Q: What is the target, and how does the starting design sit on it?

A: The target is a histidine triad domain protein from the Terrabacteria group, possibly just one domain of it, and the binder is an 89-residue helical minibinder. Every structure and every effect on binding here is a prediction, computed rather than measured.

Q: Here is the target sequence: MDDCIFCKLAQGAIPTDMVYQNEQAAAFKDAHPLAPVHVLVVPKTHHENILDGVDGQLLAGMLDCVEHVVDTCGVRESGFRIVANTGDDAGQTVHHLHWHILGGHRLSDTLA

And here is the starting design: SEAEIRREIERLLREVEALLRRLEAAIYRRYRGLPPSDPRRKRAERRLEGLRAIVRYIKLIVRKGKHLRRSRDFLRSFIEEVRAAIAAQ

In silico complex, binder last:
Amino acid sequence: MDDCIFCKLAQGAIPTDMVYQNEQAAAFKDAHPLAPVHVLVVPKTHHENILDGVDGQLLAGMLDCVEHVVDTCGVRESGFRIVANTGDDAGQTVHHLHWHILGGHRLSDTLA
Amino acid sequence: SEAEIRREIERLLREVEALLRRLEAAIYRRYRGLPPSDPRRKRAERRLEGLRAIVRYIKLIVRKGKHLRRSRDFLRSFIEEVRAAIAAQ
Repeated sequence: MDDCIFCKLAQGAIPTDMVYQNEQAAAFKDAHPLAPVHVLVVPKTHHENILDGVDGQLLAGMLDCVEHVVDTCGVRESGFRIVANTGDDAGQTVHHLHWHILGGHRLSDTLA
Repeated sequence: SEAEIRREIERLLREVEALLRRLEAAIYRRYRGLPPSDPRRKRAERRLEGLRAIVRYIKLIVRKGKHLRRSRDFLRSFIEEVRAAIAAQ
């Protein structure tokens, strides 16, 4: 039994605002957006973070999601930020790898 | 109607939250003799937190008026999943 929320979201068990998906990953809108464009790119298999068994095929699938998201959401030219938070100091609360895509307005210059 | 679906979702959410409190109590009873660092106890507590995160997400999307019928259908099956988790303790 898989009780990880991001596993269920990426696999379609829980409804979400899906933007794009491929065999390796799903991209869906964050439920608490911090910007006009705030999309999560999430592996369909469980990986706790970027250092947990992530191979090139998975990374290619996640990058494919990024490309489609930025085109669909219209931020390729205006710009976007990709963030991967790992561990407590980075504020990771769900222990399933996810990339944030943020854009659609001027983002804060504060990185930390 | 949308109003009827929302009322059913609210009822299902109350039921699943009550079940999660029972699961928490069952986990406590099952593992009270083990230290908090015991792997079996930690797995059970992580499972409970995962189930709680799912409930929080459903509440959020329902508050936004999104995916109401799918959320109701999910909650009906999710309640059985939580009942099975309680029974397994």

Where do they meet?

A: Along the binder's second helix, R47 and L51 meet target D3, while I54 and Y57 cover a hydrophobic patch around target I5 and I14. Y57 also hydrogen bonds to target T16 and the P15 backbone, and binder L60 and K64 reach target A31. In the following loop, binder K66 and H67 engage target D17. From the third helix, R70, F74 and E81 meet target P15, I14 and K8, respectively.

Q: What does K to N at position 66, in the binder's loop, do?

A: It is predicted to be tolerated. K66 forms a salt bridge with target D17, whereas the shorter, neutral asparagine holds no lasting contact, so that charge pair seems dispensable. The starting sequence remains the working design, which changes only when a step outranks it.

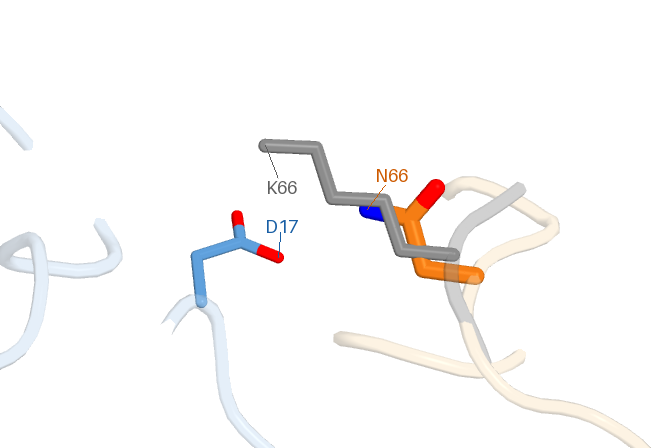
K to N at position 66 beside target D17, with the old side chain gray, the new one orange and target residues blue. The close-ups each come from a single predicted structure, whose polar contacts are dashed; only those that persist from model to model count as bonds in the text.

Q: And L to H at position 60 with K to T at position 64, in the second helix?

A: The ranking holds level, so neither is kept. Threonine loses K64's hydrogen bond to the target A31 backbone. Histidine gives up leucine's contact with target H32 but bonds to that same backbone, so one substitution may offset the other.

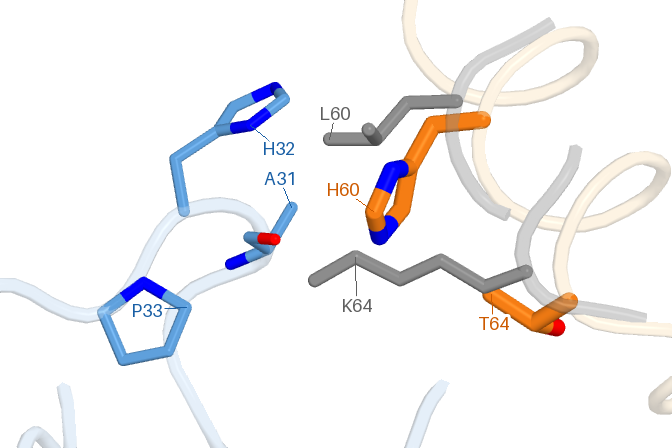
L to H at position 60 and K to T at position 64, with target A31, H32 and P33.

Q: What about Y to H at position 57 with K to N at position 66?

A: This step ranks worse. The binder can no longer be placed reliably, so its new contacts are unknown. Since the substitution at 66 is tolerated alone, the likely cause is losing the tyrosine, which combines broad hydrophobic contact with hydrogen bonding.

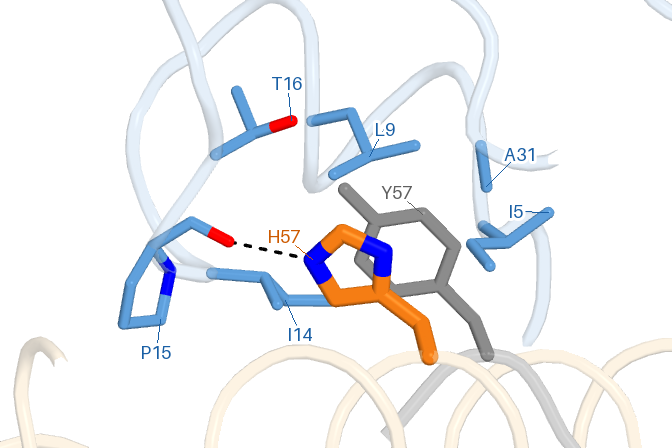
Y to H at position 57, with target I5, L9, I14, P15, T16 and A31.

Q: How does R to E at position 11, in the first helix, fare?

A: Computed binding is essentially unchanged. Neither side chain stays in contact with the target, which probably explains why reversing the charge matters so little.

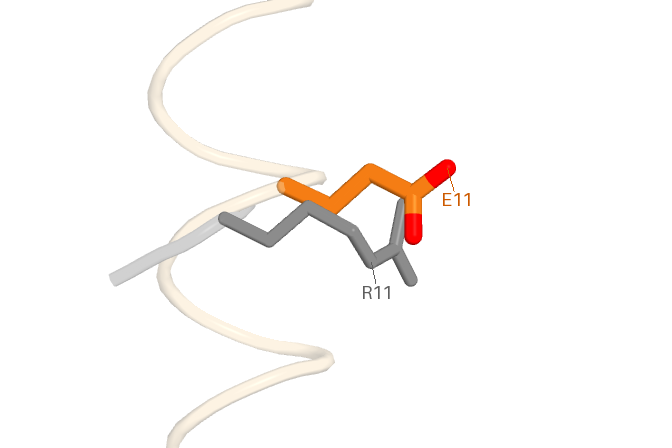
R to E at position 11, with no target residue near enough to draw.

Q: What follows from L to Y at position 51 with S to L at position 71?

A: The modelled interface improves, and both enter the working design. On the second helix, tyrosine lies against target D3 as leucine does. On the third, L71 rests on target P15, which serine only grazes. Extra nonpolar contact with the proline ring is a plausible benefit, but neither substitution can be credited alone. Binder E81 also ends up near the similarly charged target D2.

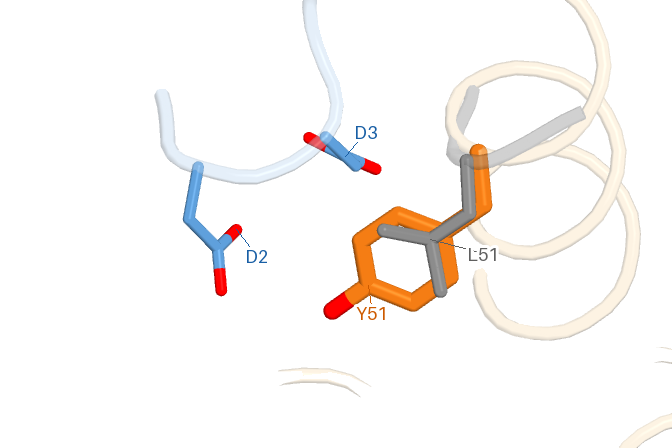
L to Y at position 51, with target D2 and D3.

Q: And I to V at position 5 of the binder?

A: It ranks about the same and is not kept. This first-helix position has no persistent target contact with either side chain.

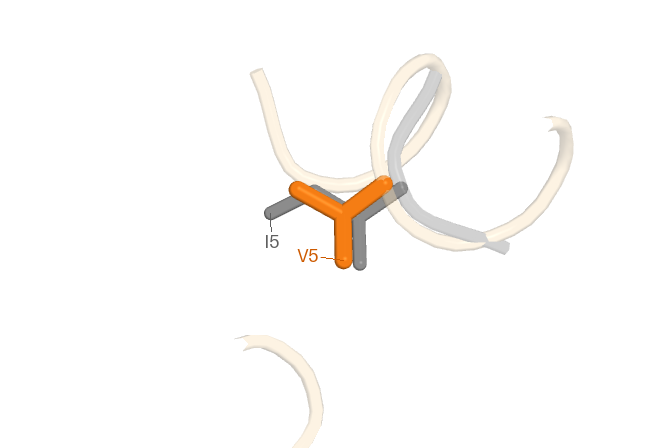
I to V at binder position 5, with no target residue within drawing range.

Q: What happens with H to F at position 67, in the loop?

A: Computed binding goes up, and F67 is carried forward. Histidine touches target P15 and hydrogen bonds to D17; phenylalanine drops that bond and lies against target P15 and T16. A nonpolar ring seems to suit this stretch better than a polar one.

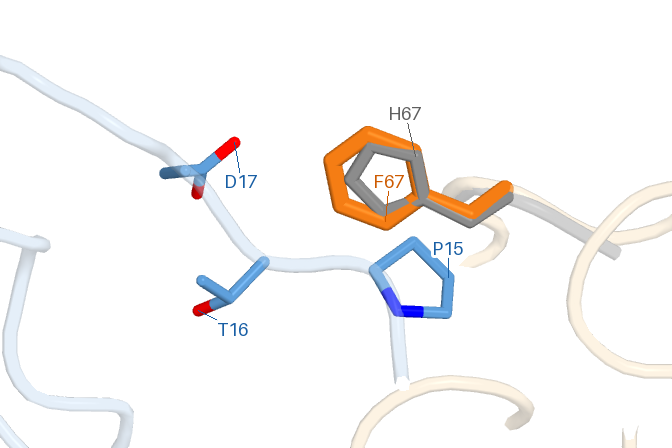
H to F at position 67, with target P15, T16 and D17.

Q: How about I to M at position 61, in the second helix?

A: It is superior by the score and joins the working design. Both side chains merely brush target A31, so the contacts do not explain the gain.

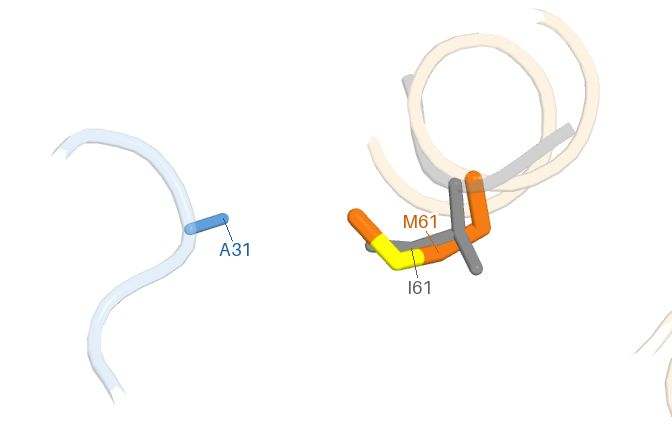
I to M at position 61, with target A31.

Q: What does Y to V at position 57 do?

A: The modelled interface deteriorates sharply. Valine still reaches target I5 but loses L9, I14 and the hydrogen bonds to T16 and the P15 backbone. Binder I58 and M61 now meet target I14, while binder I54 leaves it. That rearrangement apparently cannot replace the tyrosine's reach and polar bonding, so Y57 stays.

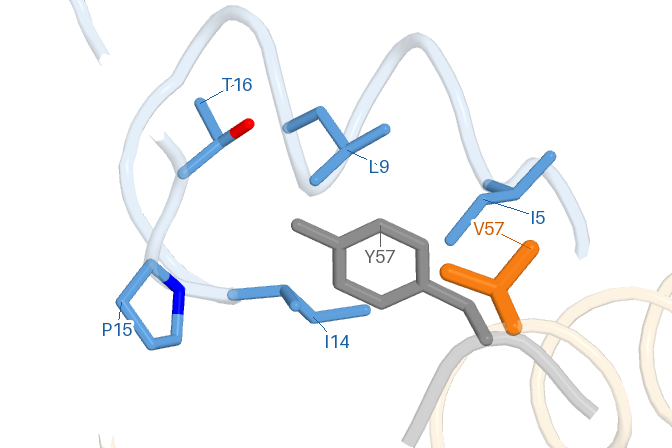
Y to V at position 57, with target I5, L9, I14, P15 and T16.

Q: And F to W at both positions 67 and 74?

A: The pair is predicted to be tolerated, without gain. The tryptophans keep the existing partners: target P15, T16 and D17 for position 67, and target K8 and I14 for 74. Binder I54 loses target I14. Larger rings appear to fit, but the working design retains both phenylalanines.

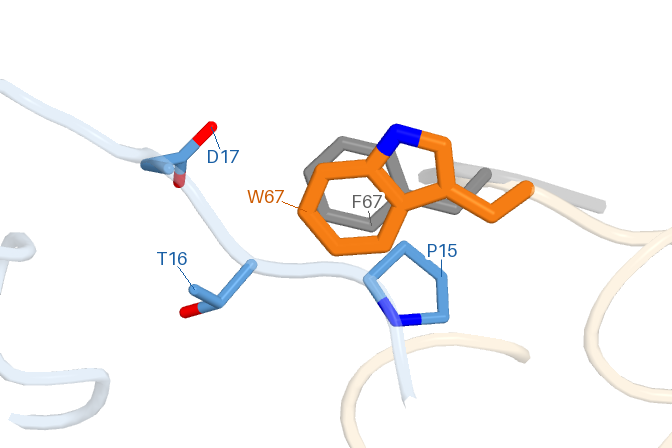
F to W at position 67, with target P15, T16 and D17.

Q: What comes of K to S at position 64?

A: Computed binding goes down. The short serine loses lysine's hydrogen bond to the target A31 backbone. In the earlier step with threonine here, binder H60 supplies a replacement; this step has none, suggesting that a bond to that backbone matters.

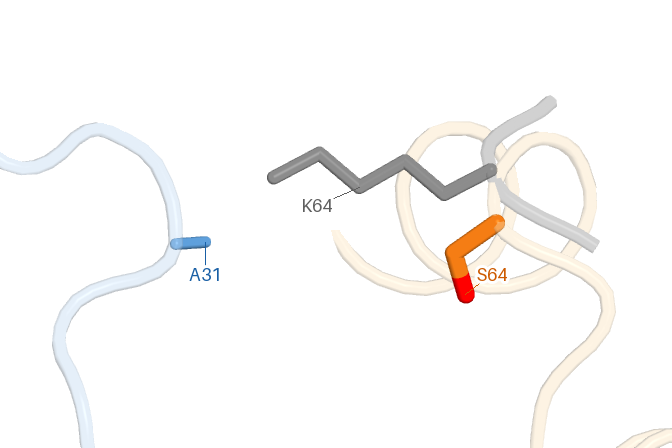
K to S at position 64, with target A31.

Q: How does L to M at position 71 compare?

A: The two rank about equally, so leucine stays. Methionine maintains the contact with target P15 and extends to I14. Either nonpolar side chain seems adequate here.

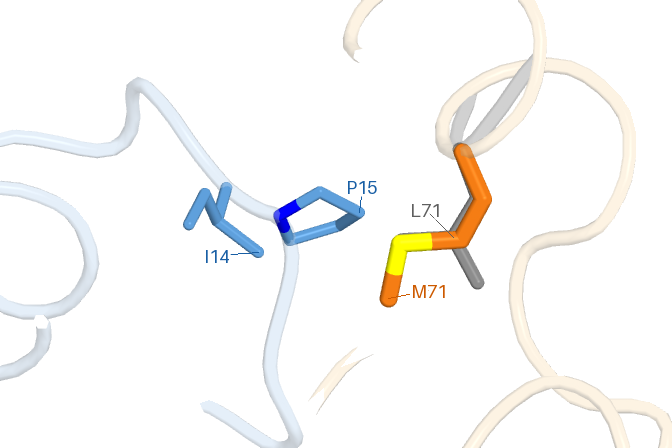
L to M at position 71, with target I14 and P15.

Q: What about E to N at position 81, in the third helix?

A: Predicted binding hardly moves. Asparagine gives up the salt bridge to target K8 but also removes a negative charge beside target D2, and these effects may cancel. Elsewhere, binder Y51 settles against target D2, while binder I54 and F74 lose target K8.

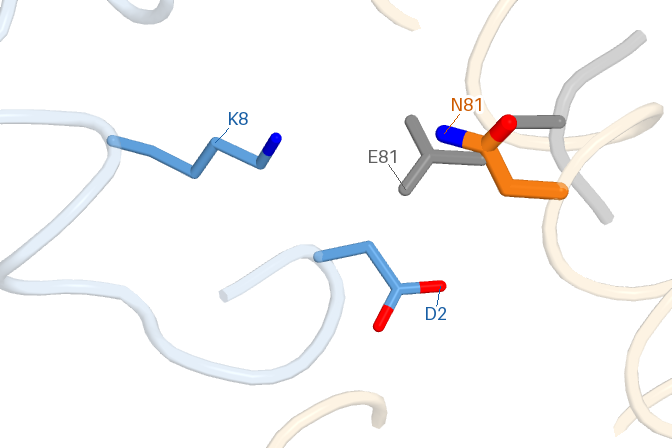
E to N at position 81, with target D2 and K8.

Q: And R to L at position 46 with L to R at position 71?

A: This step is predicted to be severely damaging. On the second helix, position 46 loses a salt bridge to target E48 and only skims D3. R71 stays against target P15 and hydrogen bonds to its backbone, while binder Y57 loses its own bond there. Arginine may be competing with the tyrosine, though the step does not separate the two substitutions.

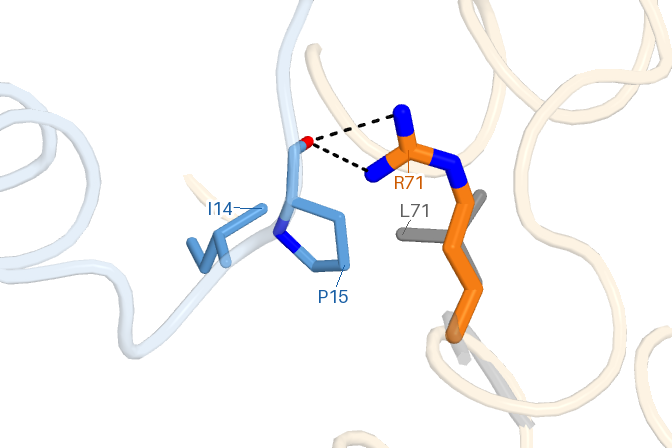
L to R at position 71, with target I14 and P15.

Q: What happens with G to A at position 50 and F to M at position 67?

A: The design ranks far worse. Alanine adds a methyl group to the second helix against target D3, and methionine keeps target P15 and T16 but loses D17. Other contacts shift: binder R46 loses target E48, binder R47 pairs with target D3, and binder E81 moves from target D2 toward D3. Crowding at 50, losing the ring at 67, or both could be responsible.

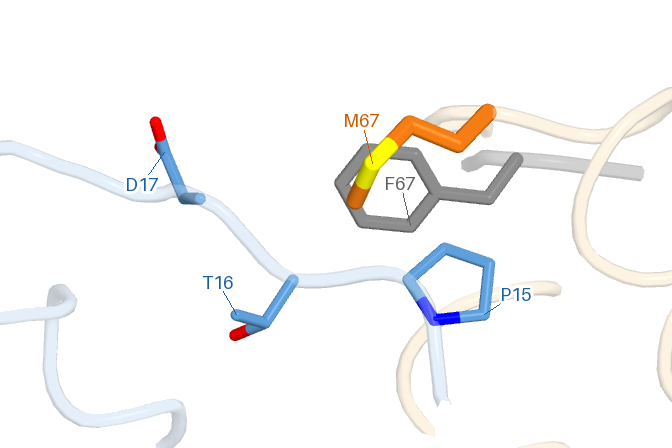
F to M at position 67, with target P15, T16 and D17.

Q: How does R to M at position 46 fare?

A: It is neutral by the score and is not adopted. The salt bridge to target E48 disappears, methionine scarcely reaches target D3, and binder R43 pairs with D3. The lost bridge thus looks expendable, pointing tentatively to arginine at 71 as the problem in the earlier pair.

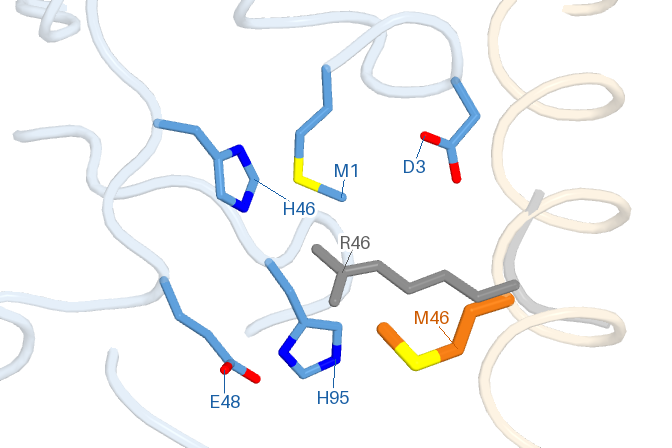
R to M at position 46, with target M1, D3, H46, E48 and H95.

Q: What about F to H at position 67?

A: This reversal is inferior by the score. Histidine touches target P15 and T16 and restores the hydrogen bond to D17, while binder E81 loses its packing against target D2. Again, the nonpolar ring appears to be worth more than that bond.

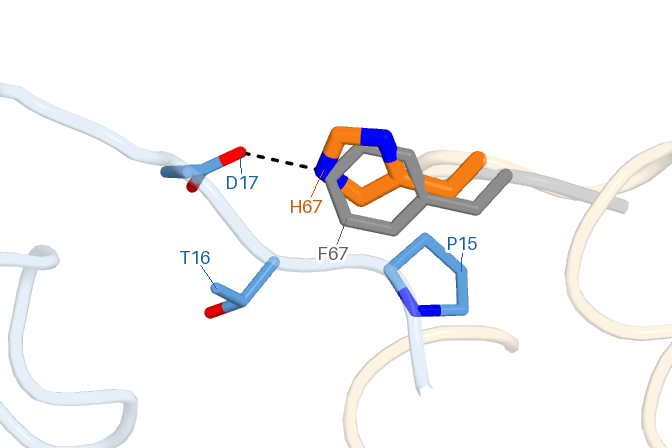
F to H at position 67, with target P15, T16 and D17.

Q: And A to V at position 53, in the second helix?

A: The ranking stays about where it is. Valine makes fuller contact with target I5 than alanine does, but the added hydrophobic contact brings no evident benefit.

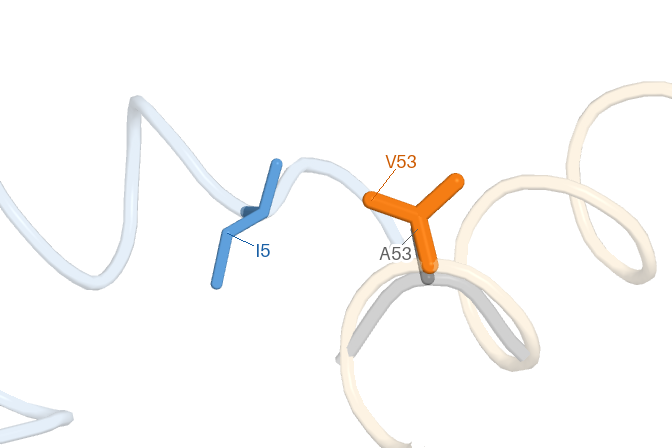
A to V at position 53, with target I5.

Q: What does Y to W at position 51 do?

A: Computed binding holds steady, so tyrosine remains. Both rings lie against target D3 and hydrogen bond to D2, with tryptophan bonding to its backbone. Binder E81 loses its packing against target D2 and its salt bridge to K8, at no apparent net cost.

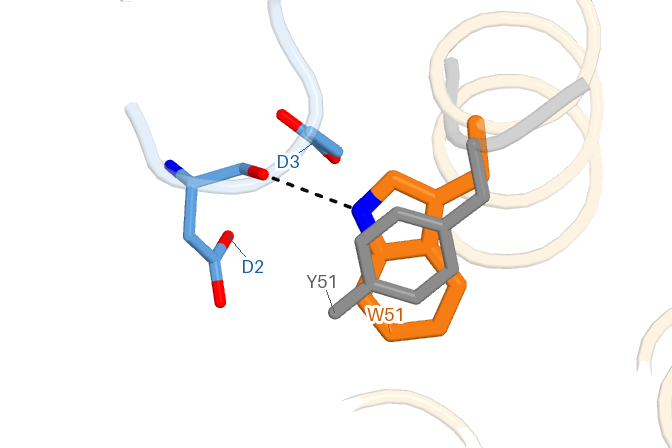
Y to W at position 51, with target D2 and D3.

Q: Which design ranks best overall?

A: The one carrying L to Y at position 51, I to M at position 61, H to F at position 67 and S to L at position 71. It ranks far better than the start, and its interface is predicted with confidence.

Its sequence is: SEAEIRREIERLLREVEALLRRLEAAIYRRYRGLPPSDPRRKRAERRLEGYRAIVRYIKLMVRKGKFLRRLRDFLRSFIEEVRAAIAAQ

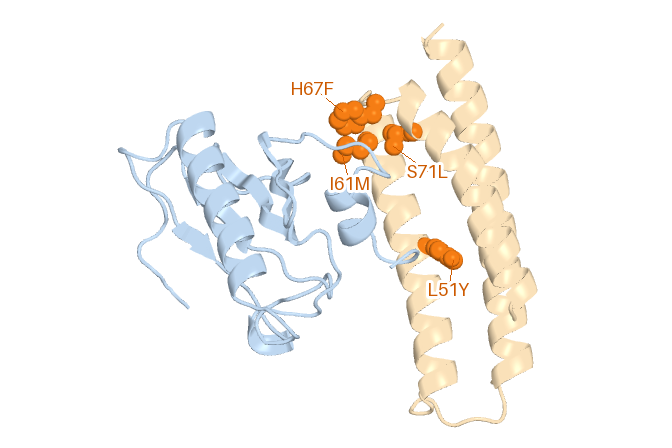
The whole final complex, with the target pale blue, the binder pale orange and side chains that differ from the start as orange spheres.

Q: What does this target want from a binder?

A: Most clearly, the predictions favor tyrosine at binder position 57, covering target I5, L9 and I14 while bonding to T16 and the P15 backbone. Around target P15, they favor a hydrophobic aromatic ring at 67 and leucine or methionine at 71. They also favor a hydrogen bond to the target A31 backbone, supplied here by binder K64, and methionine at 61 for reasons that remain unclear. Tyrosine or tryptophan fits at 51, although the gain there is not separated from that at 71.

The salt bridges from binder positions 46, 66 and 81 each appear negotiable. The predictions argue against histidine or valine at 57, histidine at 67, and an uncompensated loss of the bond from 64. They also strongly disfavor two combinations: leucine at 46 with arginine at 71, and alanine at 50 with methionine at 67.